# Shaping a minibinder against cytidylate kinase

The target is cytidylate kinase from Methanopyrus kandleri, an enzyme that phosphorylates CMP. Its site is mostly helical, with a hydrophobic patch among many charged side chains.

Target sequence: MFSISVVITIGGLPGSGTTTMARRLAEHYGLKHVYAGKIFREMAEERGMDLEEFSKVAEDNPDIDLEIDRRQREAAEEGDVILEGRLAAFVAAGELDHVKGPDLATLKIWLKAPLEVRAERVAKREGIDVEEARRRIQEREKSELKRYKEIYGVDPTDLSLYDLVLDTSRWSEDETFSILKAAIDPLLEREDP

Starting binder, 63 residues: MSLSEFVERFENRFPYLYDFLMFEVAEEAEKQGVTQDTEEYFEIFNALAEEYKEKYERLFDGQ

Predicted starting complex, target first:
Amino acid sequence: MFSISVVITIGGLPGSGTTTMARRLAEHYGLKHVYAGKIFREMAEERGMDLEEFSKVAEDNPDIDLEIDRRQREAAEEGDVILEGRLAAFVAAGELDHVKGPDLATLKIWLKAPLEVRAERVAKREGIDVEEARRRIQEREKSELKRYKEIYGVDPTDLSLYDLVLDTSRWSEDETFSILKAAIDPLLEREDP
Amino acid sequence: MSLSEFVERFENRFPYLYDFLMFEVAEEAEKQGVTQDTEEYFEIFNALAEEYKEKYERLFDGQ
């Protein structure tokens, strides 16, 4: 049975709290929480592989990445879902060559934090100085930009697709949740008066 | 390799497994009533990341 339904996407920079918010929003609204790692594990199980074996297979096979995107699109088509991931908004919007279609998203959310804040978080977490953390983050971001452009033709620094972009460094976790709830609630009311 | 080096390489090379690590961190933090950017949260992250390092570090051996 299909519901006429809620599709929320949430992506963000590493360490910006996307997974925590996705879990809390899914629980609050009674939505499924779908993320690429969950689909990846399901695919490994279907093939009778453990995660180590499947990770080696996926490393040399971009078709695995494309299939994960298609399954995320299927979840959006079923509805009542939060899609979590850096490409989730593109999948829901139907903006990738392998998942073309209408924009299914109720709301597309991006969470960010300034580089200095993320560097401080990484430094504290990993016991390294802030300048080393900053360097590692910048190198990772450069590599990711190249990879996303080459595989998907997507510029991950272009946030124009998103309906809401929120800097999480300004608010507590509970305050961030309240802000996201305030953005979502009116949209659900308009769809189900 | 150090934990921080493992985490960096793991996220870059095996992002789907990293997604699962982050899900487990969030789940455990919620169970403990711990919010992000606290000492307790970073302790949860490090403990789970050490588990993942022990389990998956050999992926970087080129086996």

All structures and binding effects here are computed, and none has been tested experimentally. Each trial alters the working design, the best binder so far. Target residues are labelled as such; all others belong to the binder.

## Helix 1 and the end of helix 2

Trial 1. What is the verdict on S to Q at position 4 with E to Y at position 30?

Prediction: Favorable, with stronger binding expected, and both substitutions carry forward. Q4 trades contacts with target E126 and R136 for packing against target I128. Y30 gives up a salt bridge to target R23 but lies against target R24 and E27, removing a negative charge beside the latter. Either substitution could account for the gain.

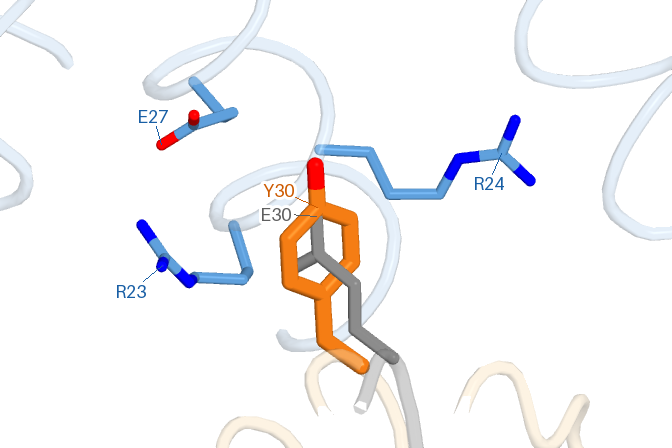
E to Y at position 30, with the old side chain gray, the new one orange, and target R23, R24 and E27 blue. Here and below, any dashes link polar atoms that lie close in one sampled model; a bond that most other predictions lack is treated as absent in the text.

## The first loop and neighboring helices

Trial 2. Does F to T at position 14 with F to Q at position 42 hurt or help?

Prediction: It helps modelled binding greatly, and both join the working design. T14 keeps little of the ring's contact with target S55. F42 lies across target R125, E126 and G127, whereas Q42 keeps the arginine contact and hydrogen-bonds to the backbone of target K124. An amide may suit this polar stretch, though its effect is not isolated.

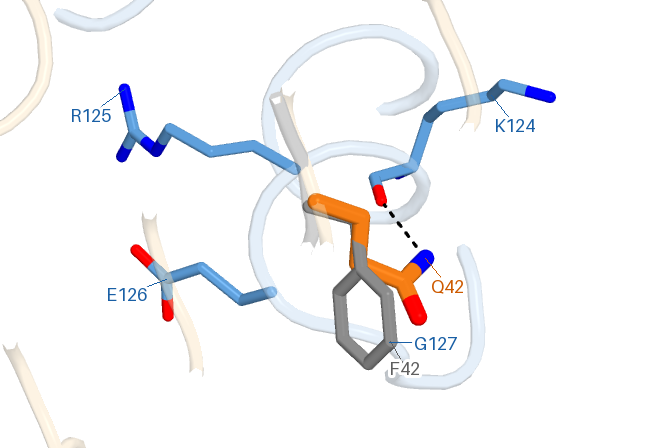
F to Q at position 42, beside target K124, R125, E126 and G127.

Trial 3. Is Q to A at position 4 with T to H at position 14 likely to be harmful?

Prediction: Yes, weaker binding is expected, so neither is kept. H14 gains a hydrogen bond to target E59, but the short A4 only grazes target I128, and R13 stops packing against target E59. These losses may outweigh the new bond.

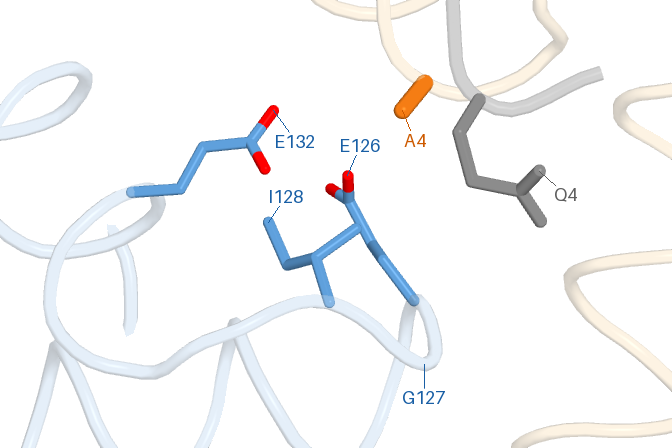
Q to A at position 4, near target I128 and E132.

## Around the second loop and along helix 3

Trial 4. Should I worry about Y to E at position 30 with R to K at position 58?

Prediction: Yes, binding is predicted to worsen, and the pair is dropped. E30 regains its salt bridge to target R23 but sacrifices ring packing and sits near acidic target E27. R58 bridges target D50 and E52, while K58 reaches only the latter.

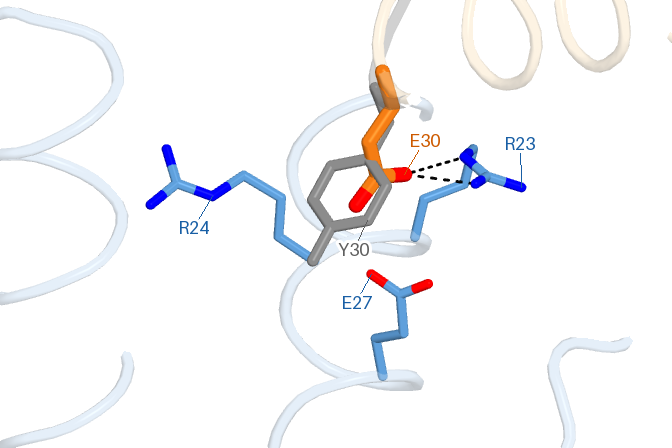
Y to E at position 30, beside target R23, R24 and E27.

Trial 5. Can I order F to L at position 10 with Q to S at position 36 without losing binding?

Prediction: No, modelled binding drops, so the working design stands. S36 bonds to target E173 but lacks glutamine's hold on target T20. Position 10 has no consistent target contact either way, so any effect there is presumably indirect.

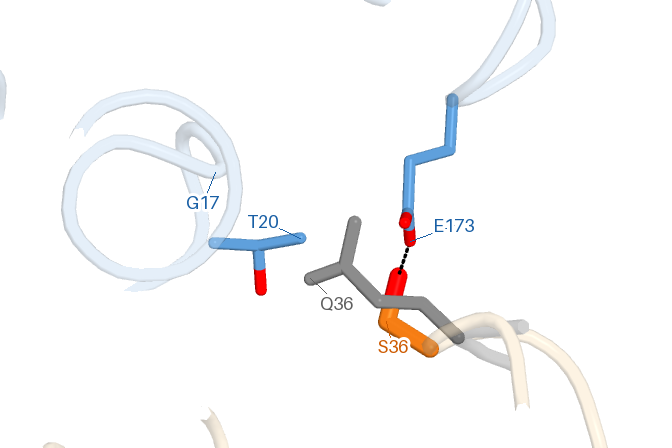
Q to S at position 36, near target G17, T20 and E173.

Trial 6. What is the verdict on T to Q at position 38 with R to K at position 58?

Prediction: Unfavorable, with weaker binding expected, and neither is kept. Both residues at position 38 merely brush target K124, while K58 again loses target D50. Two setbacks sharing this lysine suggest that arginine suits the present design better.

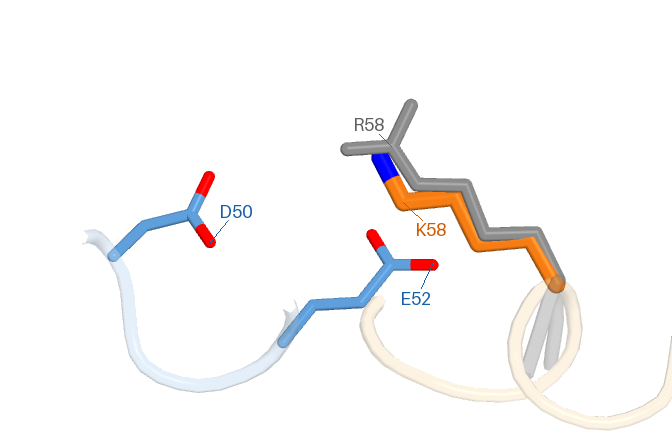
R to K at position 58, beside target D50 and E52.

## The face of helix 2 and its surroundings

Trial 7. Does combining V to T at position 7, F to I at position 20 and F to Y at position 23 hurt or help?

Prediction: Neither; computed binding is about the same, and none is adopted. T7 adds a hydrogen bond to target E126. I20 keeps target G37 and R41, exchanging target Y35 and K38 for target L51. Y23 preserves the packing against target H33 and Y35, so both replacements seem to fill similar roles to the originals.

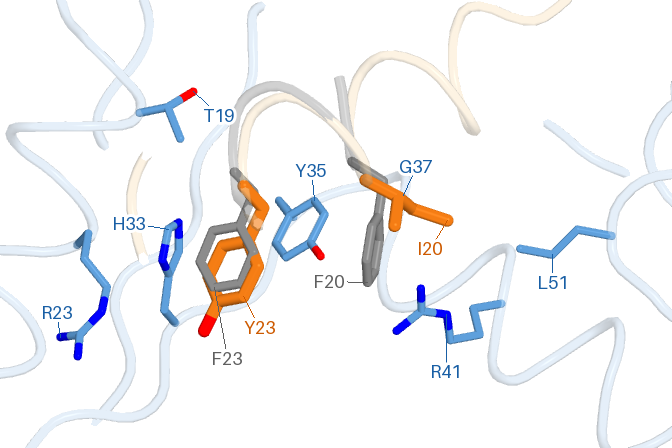
F to I at position 20 and F to Y at position 23, near target H33, Y35, G37, R41 and L51.

Trial 8. Is combining A to N at position 26, Y to K at position 30 and Q to S at position 36 likely to be harmful?

Prediction: Yes, far weaker binding is expected, and all are dropped. N26 loses alanine's close fit against target T19, and S36 loses the bonds to target T20 and E173. K30 pairs with target E27 but brings positive charge near target R23. These neighboring disruptions may compound one another.

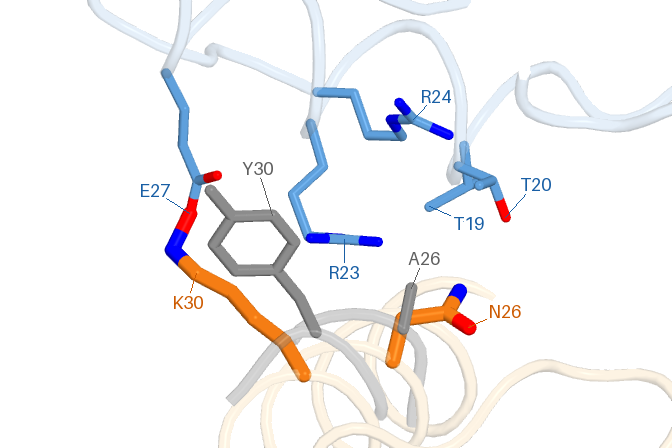
Y to K at position 30 and A to N at position 26, near target T19, R23 and E27.

Trial 9. Should I worry about F to M at position 20 with Q to S at position 36?

Prediction: No, modelled binding hardly changes, and the working design stays. M20 supplies nonpolar packing against target G37, R41 and L51. S36 again loses target T20 while bonding to target E173, so that loss is not always costly.

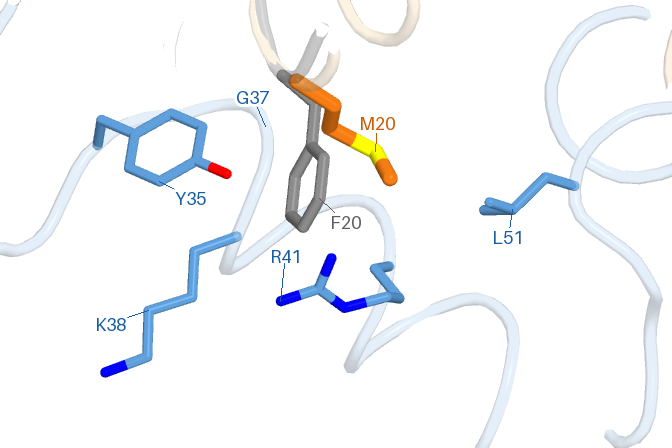
F to M at position 20, near target Y35, G37, K38, R41 and L51.

## The charged flanks

Trial 10. Can I order R to H at position 13, Y to D at position 18 and D to Q at position 37 without losing binding?

Prediction: No, predicted binding falls sharply, and none is kept. The original R13 and D37 form salt bridges with target E59 and R121 respectively, and Y18 hydrogen-bonds to target R125, E126 and R136. The variant cannot be placed reliably, so its contacts are unknown, though removing these anchors together is a plausible cause.

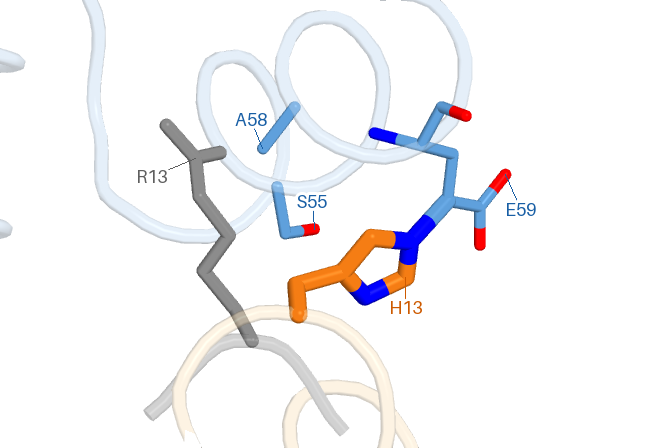
R to H at position 13, with the old binder overlaid on the new pose, near target S55, A58 and E59.

Trial 11. What is the verdict on Q to I at position 4, A to T at position 26 and Q to H at position 36?

Prediction: Unfavorable, with far weaker binding expected, so all are dropped. I4 keeps target I128, T26 meets target T19 and R23, and H36 trades target T20 for target R121. Elsewhere, E11 and Y18 lose bonds to target R136. The local contacts do not explain so large a fall, although trial 8 also enlarges position 26 and fares badly.

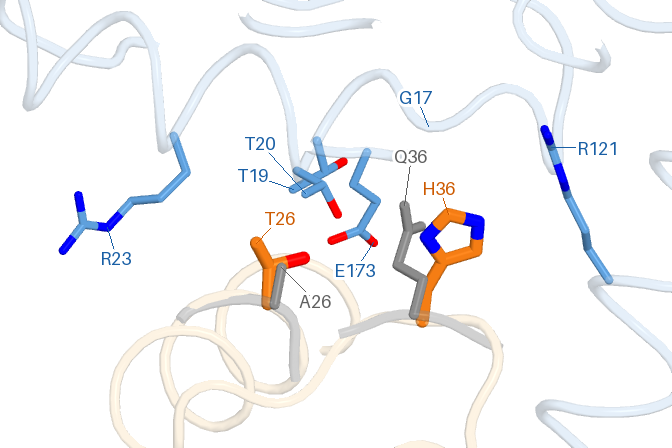
Q to H at position 36 and A to T at position 26, near target T19, T20, R121 and E173.

Trial 12. Does Q to I at position 4 with E to Q at position 11 hurt or help?

Prediction: It hurts computed binding, and neither is kept. I4 still rests against target I128, but neutral Q11 forfeits the salt bridges to target R136 and R140. The missing charge is a plausible cause, even though E8 picks up a bridge to target R136.

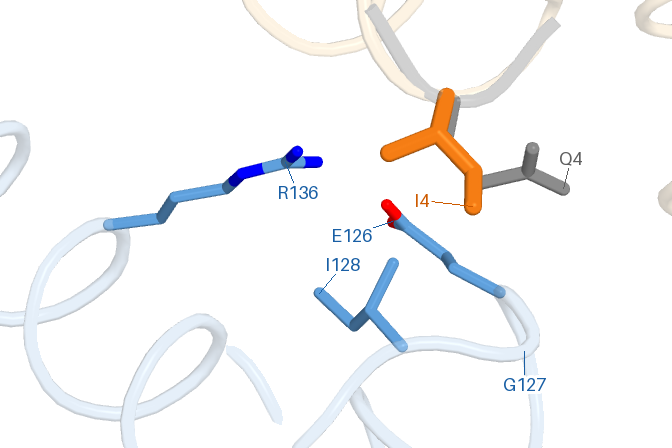
Q to I at position 4, near target I128 and R136.

## Aromatic positions across the interface

Trial 13. Is combining Y to F at position 18, F to I at position 20 and E to D at position 39 likely to be harmful?

Prediction: No, a slight benefit is expected, and all three enter the working design. D39 forms a salt bridge with target K124, which E39 scarcely contacts, and I20 retains target G37 and R41. Lacking a hydroxyl, F18 loses tyrosine's hydrogen bonds. The new bridge may offset that loss, but the contributions cannot be separated.

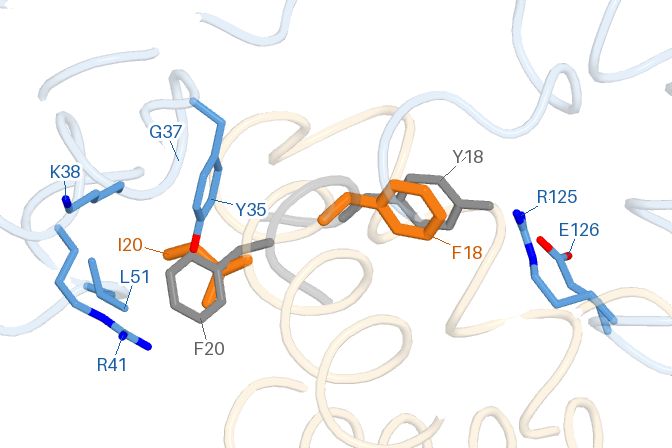
F to I at position 20 and Y to F at position 18, near target G37, R41, R125 and E126.

Trial 14. Should I worry about E to Y at position 8 with F to Y at position 23?

Prediction: No, modelled binding is about level, and the working design stays. Y8 removes a negative charge near target E132 and E139 and hydrogen-bonds to the latter. Y23 keeps target H33 and Y35 but loses target R23. The effects may be small or may cancel.

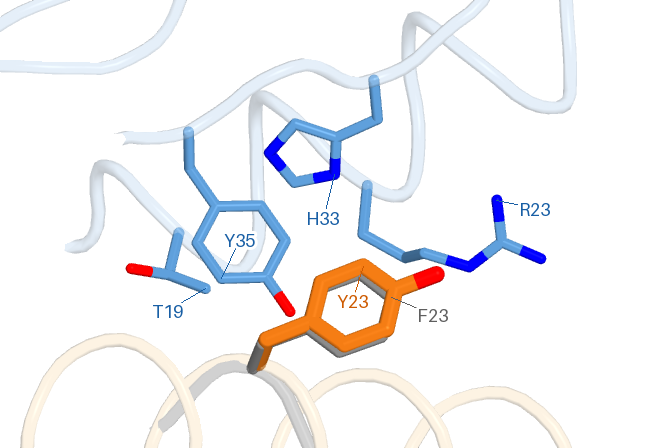
F to Y at position 23, near target R23, H33 and Y35.

Trial 15. Can I order E to Y at position 8 with Y to E at position 30 without losing binding?

Prediction: Yes, binding is expected to hold steady, though the pair is not adopted. Y8 again bonds to target E139, while E30 swaps ring packing for a salt bridge to target R23. Repulsion relieved at position 8 may balance that restored near target E27.

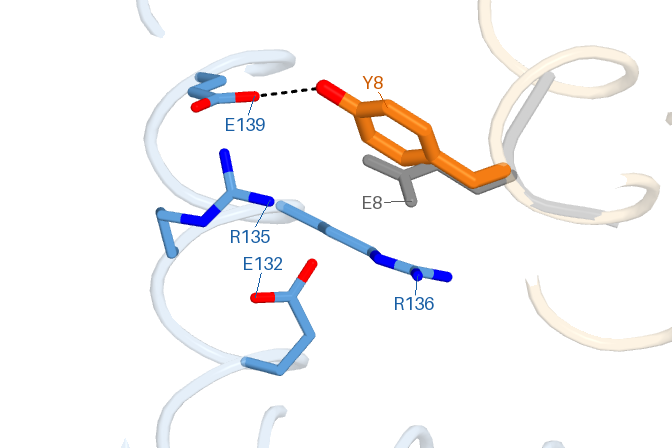
E to Y at position 8, near target E132, R135, R136 and E139.

Trial 16. What is the verdict on E to Y at position 8, Y to E at position 30 and Q to Y at position 42?

Prediction: Indifferent, with no real change in computed binding, so none is kept. Y8 and E30 behave much as in trial 15. Y42 extends the backbone bonding from target K124 to target A123 and R125 and packs against all three, but D39 loses its salt bridge. The added contacts bring no evident advantage.

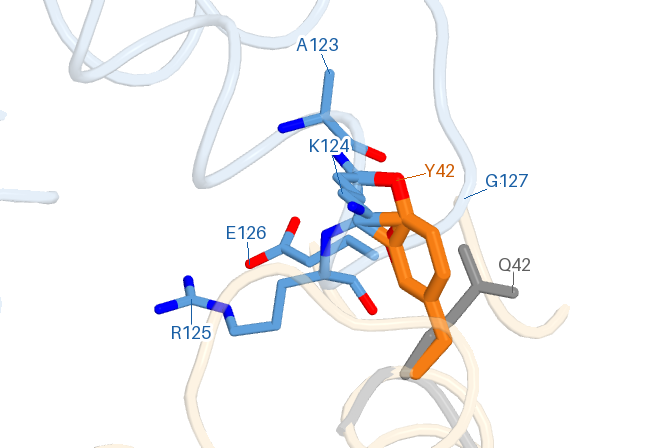
Q to Y at position 42, beside target A123, K124 and R125.

## The whole interface

The best design comes from trial 13 and is predicted to bind far better than the start. It carries Q4, T14, F18, I20, Y30, D39 and Q42.

Its sequence: MSLQEFVERFENRTPYLFDILMFEVAEEAYKQGVTQDTDEYQEIFNALAEEYKEKYERLFDGQ

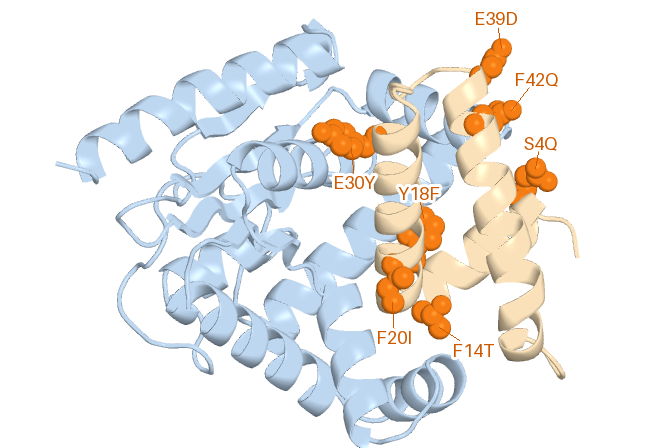
The final complex, with the target pale blue, the binder pale orange and side chains that differ from the start as orange spheres.

The predictions favor a nonpolar face on helix 2. Y16 and L17, never varied, cover the patch around target F40, and a ring at position 23 meets target H33 and Y35. Position 20 appears to accept F, I or M.

Around this face, they favor complementary charges: E11 for target R136 and R140, R13 for target E59, D37 for target R121 and D39 for target K124. They also favor glutamine at positions 4 and 36, threonine at 14, and a side chain at 42 that can hydrogen-bond to the target backbone. Tyrosine suits position 30, though glutamate is tolerated alongside Y8.

They disfavor combinations that enlarge A26, neutralize E11, put lysine at 58, or replace R13, Y18 and D37 together. Because every trial combines substitutions, these single-position preferences remain inferences.